# Design review: a minibinder for a Nocardia polyketide cyclase family protein

The target is a Nocardia protein of the polyketide cyclase/dehydrase/lipid transport family, possibly represented here by a single domain. The site combines helical residues between Ala117 and Arg136, strand residues Met62, Val63 and Ile86, and loop residues Phe60, Ser61, Ala87 and Ala121.

Target sequence: MTQVRSSVSRLVNAPRAEVWAAVSDPGRMAEWIATHDHWIGHTPRSLEAGAKVRAQVTMFSMVGTIEMTVADCRAPKTLQLTGVGIAGTHLTYTLTLSSEDTAESLVTLETCLGGAALRDADAAIIERATTMEAKRSLRRLADGFAVAPRP

Starting binder, 74 residues: SLENLSEEQQIFMVKAMLSALKIKARVLFEEGNHKEVKEEIESVRKRLEKLGNKEAIKMFKKIKAEIEEKMRKQ

Predicted starting complex, target first:
Amino acid sequence: MTQVRSSVSRLVNAPRAEVWAAVSDPGRMAEWIATHDHWIGHTPRSLEAGAKVRAQVTMFSMVGTIEMTVADCRAPKTLQLTGVGIAGTHLTYTLTLSSEDTAESLVTLETCLGGAALRDADAAIIERATTMEAKRSLRRLADGFAVAPRP
Amino acid sequence: SLENLSEEQQIFMVKAMLSALKIKARVLFEEGNHKEVKEEIESVRKRLEKLGNKEAIKMFKKIKAEIEEKMRKQ
């Protein structure tokens, strides 16, 4: 079974509690998750462990539906979603926040994609695209906390 | 979107899109959804024709042929 794993980290200029409030709010996911289009059905009010969610996403420039379960939600540190993604691939997102100091947070997004339909020949291209999408997401998240533009 | 990228960036994203198409086609075909395989191929074709990138269209035709060949062998 072929698996693709990606890990991307970014410093965000905000305390961990503020970053956690943003990333754990289902209503704000379209603001920063590069692949998220919208929730299907009920928009969840919170992402507590055991919650089930459905979303329309655009991954690798292809639109699809994913179904995810919140596997872990430990405020203000960890959010993990697992489920079935585009084309029946298994998908795990793990978001981890650590404090660098009182004003900055290190945000790490780990993505795992797998499944019988994912072949070794596709793995390198899919891994790079996954990494690019994750970097875009963390850049959007960090931009939400940026101060006024500097010269 | 793909239109706002440099030609090199467009080609990379098209490679990722075509890899995802191959994966999706494999699953749909194994499920017996042959009509949906053809629909997915057509959807990608339309998007790449709007993009107007000649190399992307060449890559698409190769991937389409690969998918169709595998469907015939099964």

All structures and binding outcomes here come from computation, not experiment. Each candidate mutates the binder and is compared with the baseline, the best design so far. The first baseline is the starting binder, which has no reliably modelled position on the target.

## 1. Phe12Tyr and Leu21Lys

With Phe12Tyr and Leu21Lys, the binder is predicted to bind more weakly. The mutations add a hydroxyl and a positive charge to hydrophobic positions in its first helix. Neither version docks convincingly, so contacts cannot explain the difference.

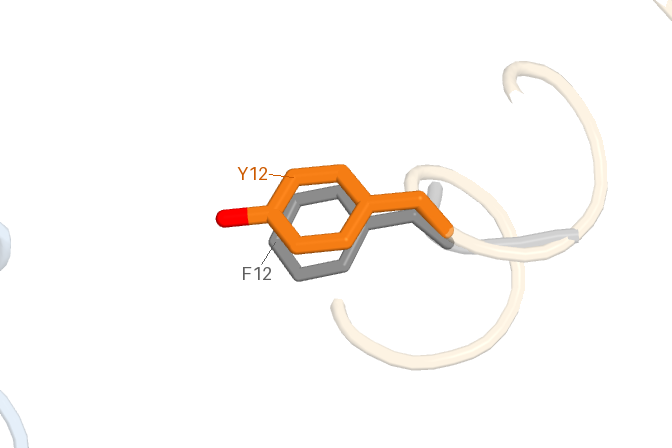
Phe12Tyr, with the old binder overlaid on the new pose, the old side chain gray, the new one orange, and no target residue (otherwise blue) near enough to draw. Here and below, any dashes link polar atoms that lie close in one sampled model; some don't hold up in repeat predictions, and the text doesn't count them.

## 2. Leu2Val and Lys24Leu

Leu2Val together with Lys24Leu is expected to reduce affinity. One shortens a side chain in the binder's opening loop, and the other removes a charge from the first helix. Placement remains uncertain, leaving the cause unknown and the starting binder as the baseline.

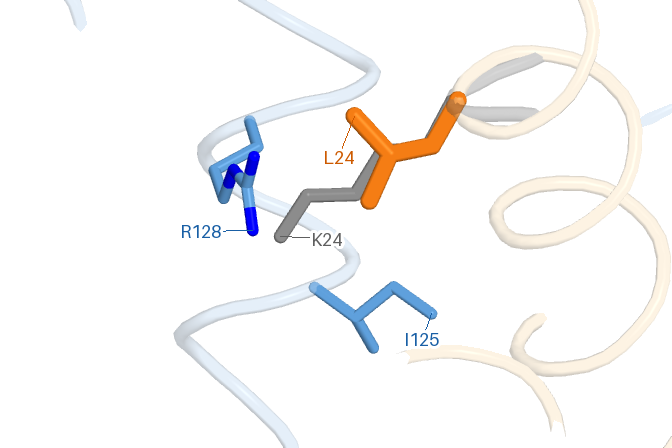
Lys24Leu, with the old binder overlaid on the new pose, near target Ile125 and Arg128.

## 3. Gln9Asp and His34Asp

Gln9Asp and His34Asp are expected to enhance affinity, and a credible pose now emerges. Asp9, in the first helix, forms a salt bridge with target Arg128 and rests against Met132. Asp34, in the second helix, has no lasting contact with the target. The charge pairing plausibly helps position the binder, although neither mutation is tested alone. Both enter the baseline.

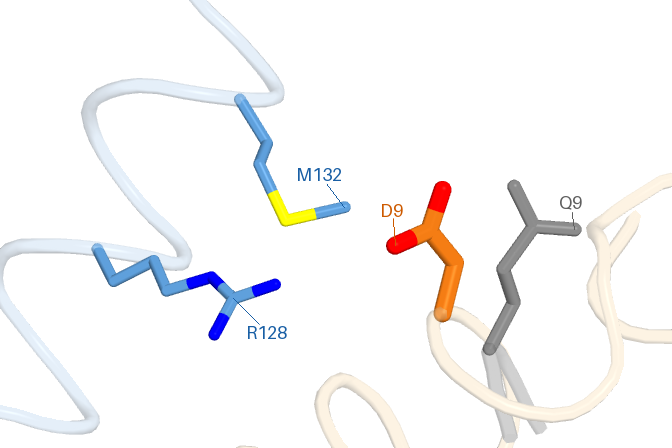
Gln9Asp beside target Arg128 and Met132.

## 4. Lys15Trp

The Lys15Trp candidate is predicted to bind more weakly. In the baseline, Lys15 lies against target Ile125 from the first helix, and with tryptophan the pose becomes uncertain. Lysine can offer its flexible hydrocarbon stem while keeping its charge in water, an arrangement a rigid ring may be unable to copy.

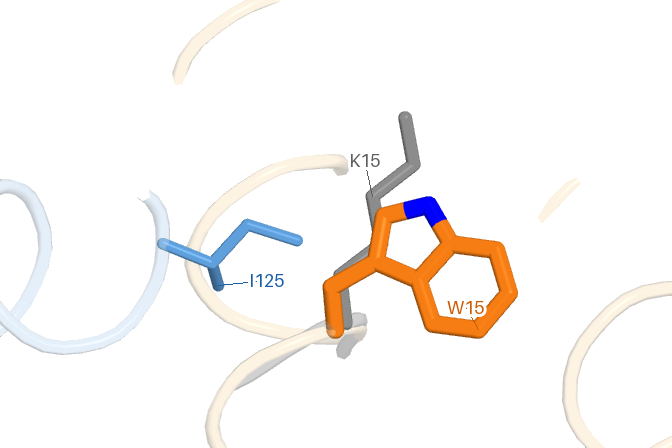
Lys15Trp beside target Ile125.

## 5. Ala16Met

Ala16Met is expected to reduce affinity sharply. The methyl group of Ala16, midway along the first helix, meets target Phe60, whereas the methionine version has no dependable placement. Both residues are hydrophobic, so size is the likely problem: a long side chain could hold the helix away from the surface.

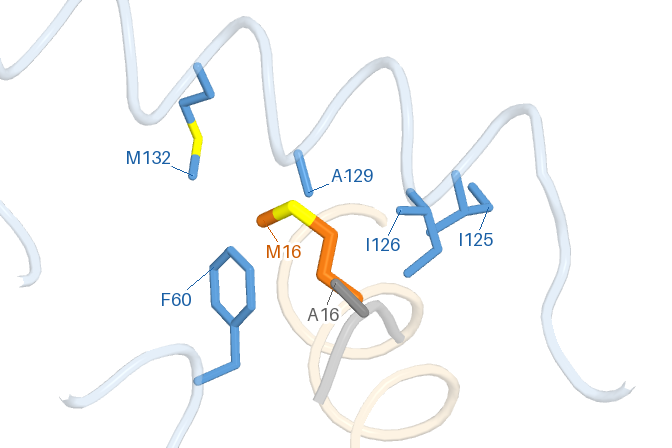
Ala16Met among target Phe60, Ile125, Ile126, Ala129 and Met132.

## 6. Ala20Gly and Leu21Phe

Weaker binding is predicted for Ala20Gly with Leu21Phe. These first-helix neighbors make only light contact, Ala20 with target Phe60 and Met62, and Leu21 with Met62. The candidate loses the defined pose. Glycine may loosen the helix, or phenylalanine may crowd Met62, but their effects cannot be separated.

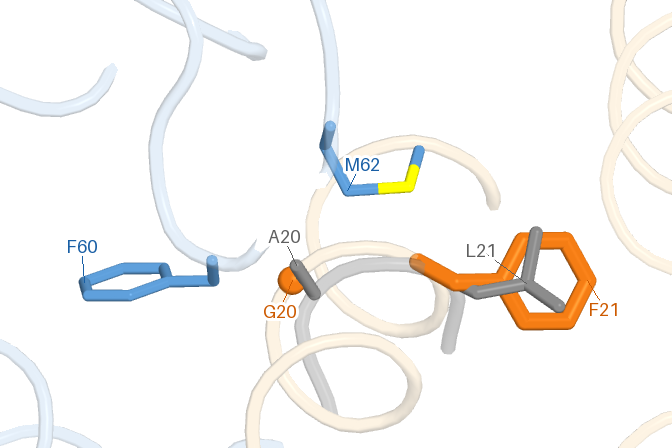
Ala20Gly and Leu21Phe near target Phe60 and Met62.

## 7. Ala16Trp and Arg47Phe

Carrying Ala16Trp and Arg47Phe, the binder is predicted to bind much more weakly, with no settled pose. Tryptophan puts great bulk where Ala16 meets target Phe60. Arg47, in the second helix, leans on target Ser61 and hydrogen-bonds to its backbone, a bond phenylalanine's side chain cannot make. Either change could be damaging.

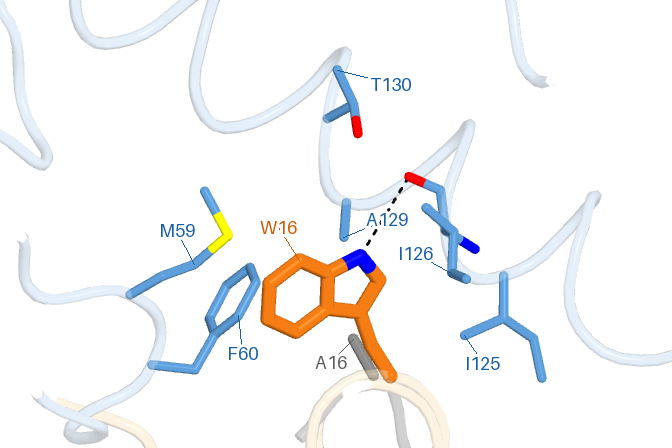
Ala16Trp surrounded by target Met59, Phe60, Ile125, Ile126, Ala129 and Thr130.

## 8. Ser1Glu and Ala16Val

The combination of Ser1Glu and Ala16Val is expected to reduce affinity. The binder's terminal Ser1 only brushes target Arg136, and although glutamate could complement that charge, no reliable pose results. Valine is branched and less suited to helices than alanine, so even this modest enlargement against target Phe60 may be unwelcome.

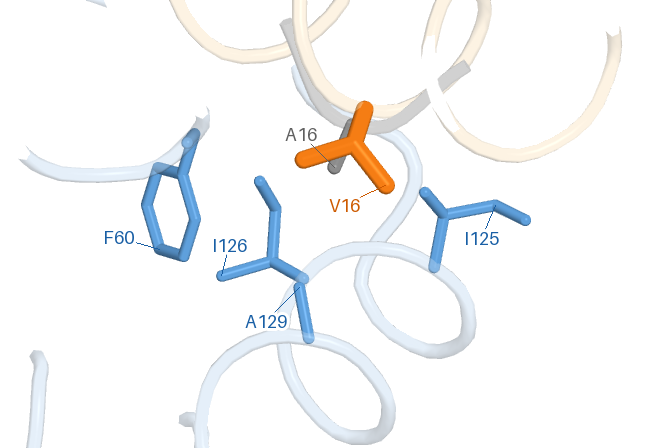
Ala16Val near target Phe60, Ile125, Ile126 and Ala129.

## 9. Phe12Gln and Met13Ala

Phe12Gln plus Met13Ala gives a binder predicted to bind more weakly. From the first helix, Phe12 covers target Ile125, Arg128, Ala129 and Met132, while Met13 adjoins Ala129 and Met132. Making one polar and trimming the other probably removes too much hydrophobic packing from the target helix, and the docking becomes ambiguous.

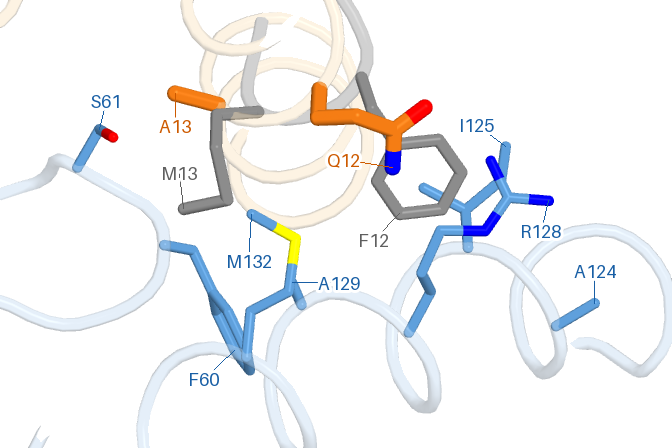
Phe12Gln and Met13Ala with target Phe60, Ser61, Ile125, Arg128, Ala129 and Met132.

## 10. Leu21Lys and Arg47Met

A large drop in affinity is expected from Leu21Lys and Arg47Met. Lysine introduces charge where Leu21 grazes the hydrophobic target Met62. Methionine keeps much of Arg47's length but cannot donate its hydrogen bond to the backbone of target Ser61. The pose is no longer secure, and either mismatch could be responsible.

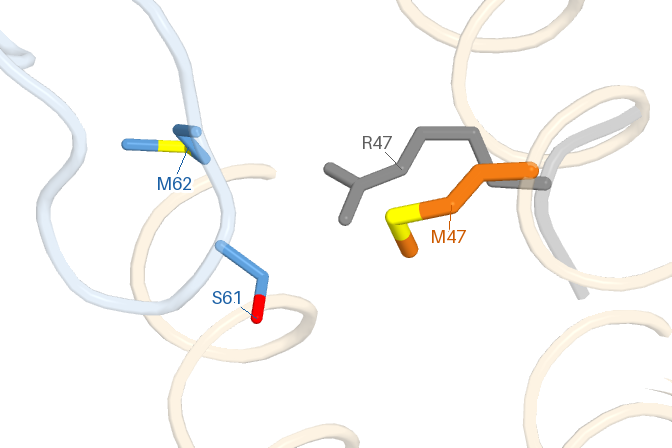
Arg47Met beside target Ser61 and Met62.

## 11. Lys24Thr and Arg47Gln

With Lys24Thr and Arg47Gln, predicted binding is weaker and the placement doubtful. Lys24 reaches from the first helix just far enough to skim target Met62, Val63 and Ala87, and threonine is much shorter. Glutamine can donate hydrogen bonds, but may not span the distance that Arg47 covers to target Ser61.

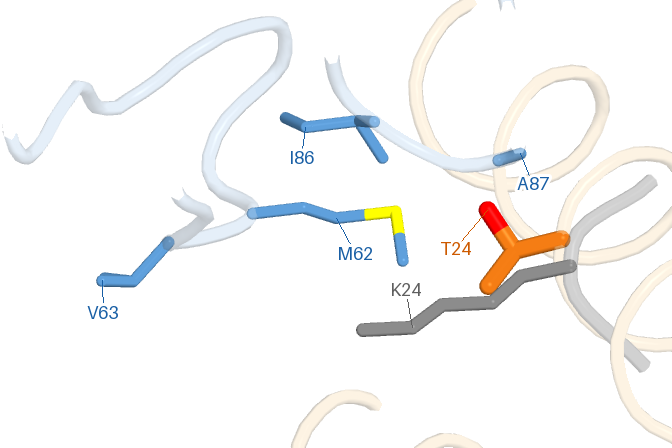
Lys24Thr near target Met62, Val63, Ile86 and Ala87.

## 12. Ile23Asn and Glu40Tyr

Ile23Asn and Glu40Tyr are expected to reduce affinity. Ile23, in the first helix, sits against target Ala117, while Glu40, in the second, lies at the fringe of target Met62. No clear pose survives. Asparagine may be too polar for the alanine contact, though the bulky tyrosine could also contribute.

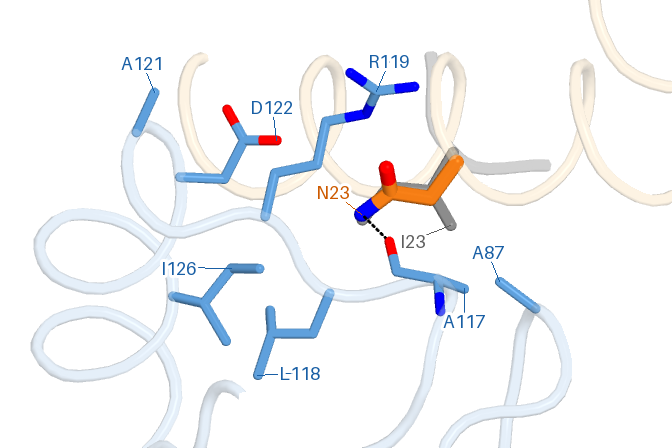
Ile23Asn near target Ala87, Ala117, Leu118, Ala121 and Asp122.

## 13. Ala16Val and Ser19Phe

Pairing Ala16Val with Ser19Phe yields a binder predicted to bind far more weakly, without a trustworthy pose. Valine again enlarges the residue facing target Phe60. One helical turn along, Ser19 lightly contacts target Asp122, Ile125 and Ile126. The setback exceeds that of candidate 8, hinting that a ring at position 19 adds crowding, although that candidate also carries Ser1Glu.

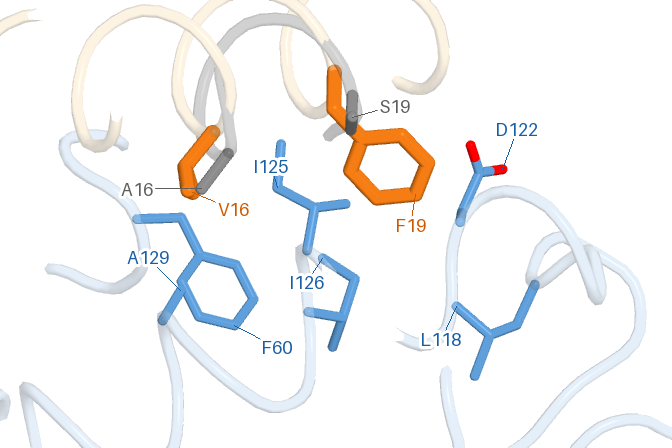
Ala16Val and Ser19Phe with target Phe60, Leu118, Asp122, Ile125, Ile126 and Ala129.

## 14. Val27Ile

Val27Ile alone is expected to reduce affinity. Val27, late in the first helix, makes glancing contact with target Ala87 and Ala117. Isoleucine adds just one carbon, yet the binder's position becomes uncertain. Such sparse contacts offer no clear explanation.

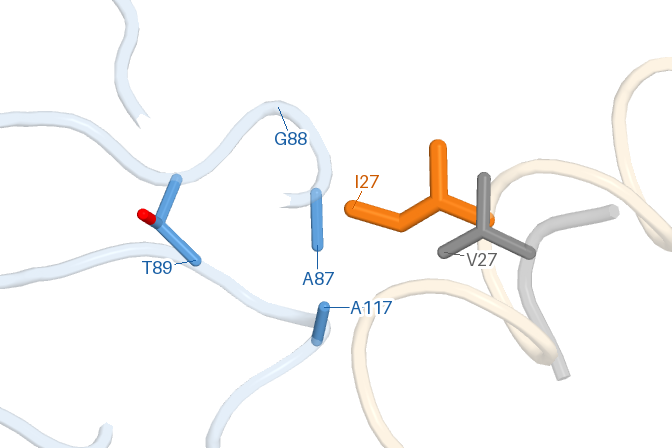
Val27Ile near target Ala87, Gly88, Thr89 and Ala117.

## 15. Met13Leu

With Met13Leu, the binder is predicted to bind more weakly. Met13 fits against target Ala129 and Met132, but the leucine version finds no convincing pose. Since leucine is also hydrophobic, the result suggests that methionine's reach and flexible, unbranched shape matter here, which is consistent with the alanine in candidate 9.

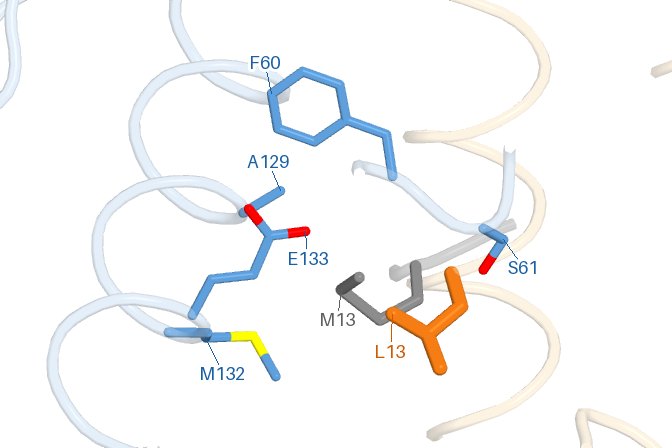
Met13Leu among target Phe60, Ser61, Ala129, Met132 and Glu133.

## 16. Ile23Lys and Glu40Ala

Ile23Lys with Glu40Ala is expected to reduce affinity substantially. Lysine puts a charge where Ile23 meets target Ala117, and alanine shortens the side chain bordering target Met62. The docking is again unresolved. Both polar replacements at position 23 fare poorly, suggesting a hydrophobic preference, but each comes with a change at position 40.

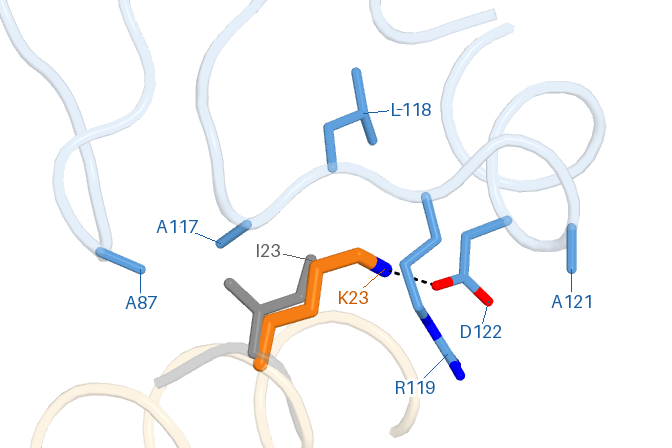
Ile23Lys near target Ala87, Ala117, Leu118, Arg119 and Asp122.

## 17. Met17Ile

Much weaker binding is predicted for Met17Ile. Met17 extends from the first helix across target Ser61 and Met62, and with isoleucine the pose loses its definition. Isoleucine branches next to the backbone, so it probably cannot follow this surface as the longer, more pliable methionine does.

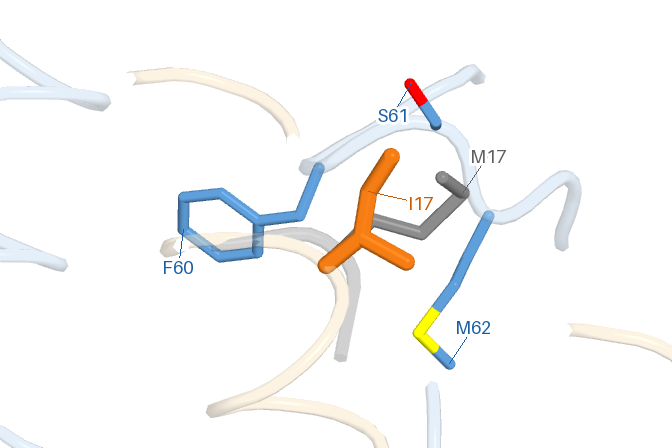
Met17Ile beside target Phe60, Ser61 and Met62.

## 18. Phe12Ile

Phe12Ile is expected to enhance affinity greatly. Ile12 keeps the phenylalanine's packing with target Arg128, Ala129 and Met132 but gives up Ile125.

The surrounding interface changes too. Binder Leu5 now meets target Met132, binder Glu8 forms a salt bridge with target Arg128, and binder Met13 reaches target Phe60. A salt bridge between binder Arg26 and target Asp120 disappears. A smaller side chain that stays hydrophobic, unlike the earlier glutamine, may let the helix seat better. Ile12 joins the baseline.

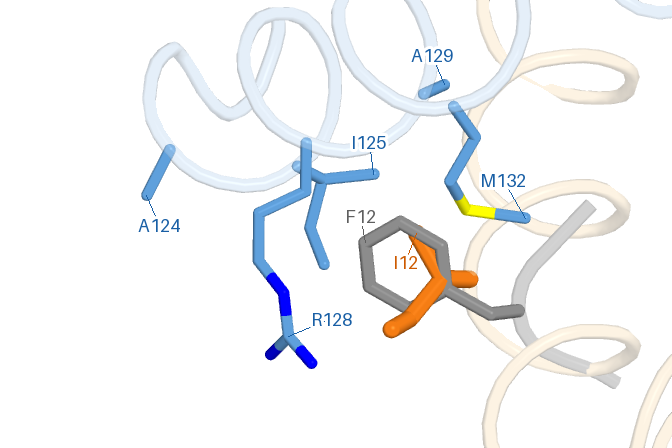
Phe12Ile against target Ala124, Ile125, Arg128, Ala129 and Met132.

## 19. Ser19Thr and Glu40Met

With Ser19Thr and Glu40Met, the binder is predicted to bind more tightly. Ser19 only skirts target Ala121 and Ile126, whereas Thr19 packs against Ile126. Met40 likewise turns glutamate's marginal contact with target Met62 into packing, and binder Ile23 gains target Leu118.

Threonine adds a methyl group without phenylalanine's bulk, and methionine offers an uncharged, flexible partner for a hydrophobic surface. Either or both may account for the gain, and both are kept.

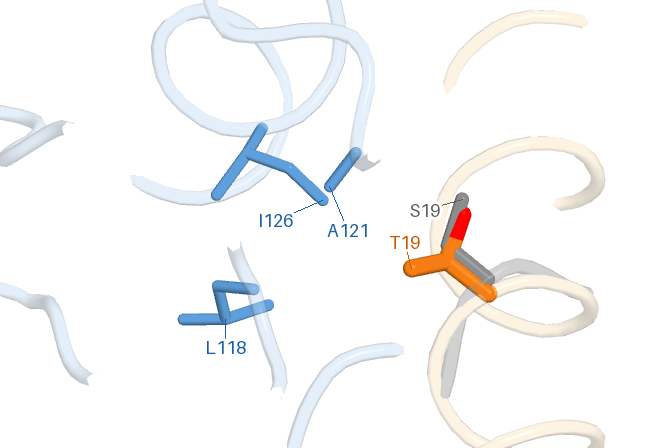
Ser19Thr near target Leu118, Ala121 and Ile126.

## The resulting design

Candidate 19 is the best overall, carrying Gln9Asp, Phe12Ile, Ser19Thr, His34Asp and Glu40Met. It has a confidently modelled interface and is predicted to bind far more tightly than the starting binder.

Final sequence: SLENLSEEDQIIMVKAMLTALKIKARVLFEEGNDKEVKEMIESVRKRLEKLGNKEAIKMFKKIKAEIEEKMRKQ

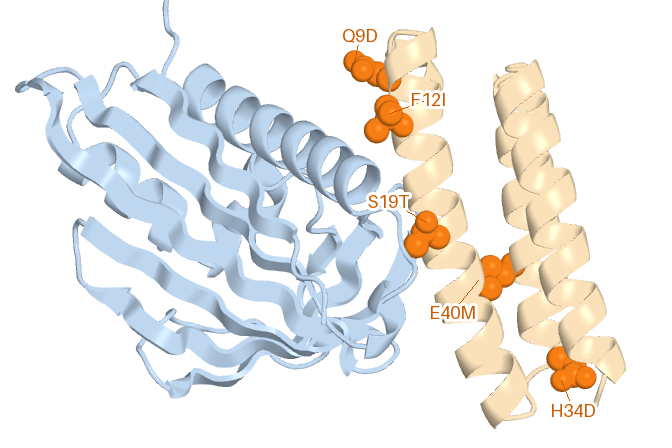
The final complex, with the target pale blue, the binder pale orange and side chains that differ from the start as orange spheres.

## What the target wants from a binder

The predictions favor a closely fitted, largely hydrophobic face on the binder's first helix. Ile12 and Met13, joined by Leu5 from the opening loop, cover the target helix around Met132. Ala16 and Met17 meet target Phe60, and Ala20 and Leu21 meet Met62. Further along, Thr19 packs against target Ile126, Ile23 against Ala117 and Leu118, and Val27 against Ile86 and Ala87. The second helix adds Met40 and Val44 against target Met62.

The models also favor a few well-placed polar groups. An acidic residue pairs with target Arg128, a role held by Glu8 in the final design, while Asp9 rests on Met132. Long basic side chains, Lys24 and Arg47, hydrogen-bond to the target backbone at Val63 and Ser61, respectively.

Single mutations give the firmest guidance: the predictions prefer isoleucine to phenylalanine at binder position 12, methionine to the branched alternatives tried at 13 and 17, lysine to tryptophan at 15, alanine to methionine at 16, and valine to isoleucine at 27. Paired mutations argue more tentatively against any enlargement at 16, a ring at 19, polar residues at 21 or 23, and replacing Arg47. Hydrophobicity alone is not enough, since the favored side chains also have the length and shape to suit their part of the surface.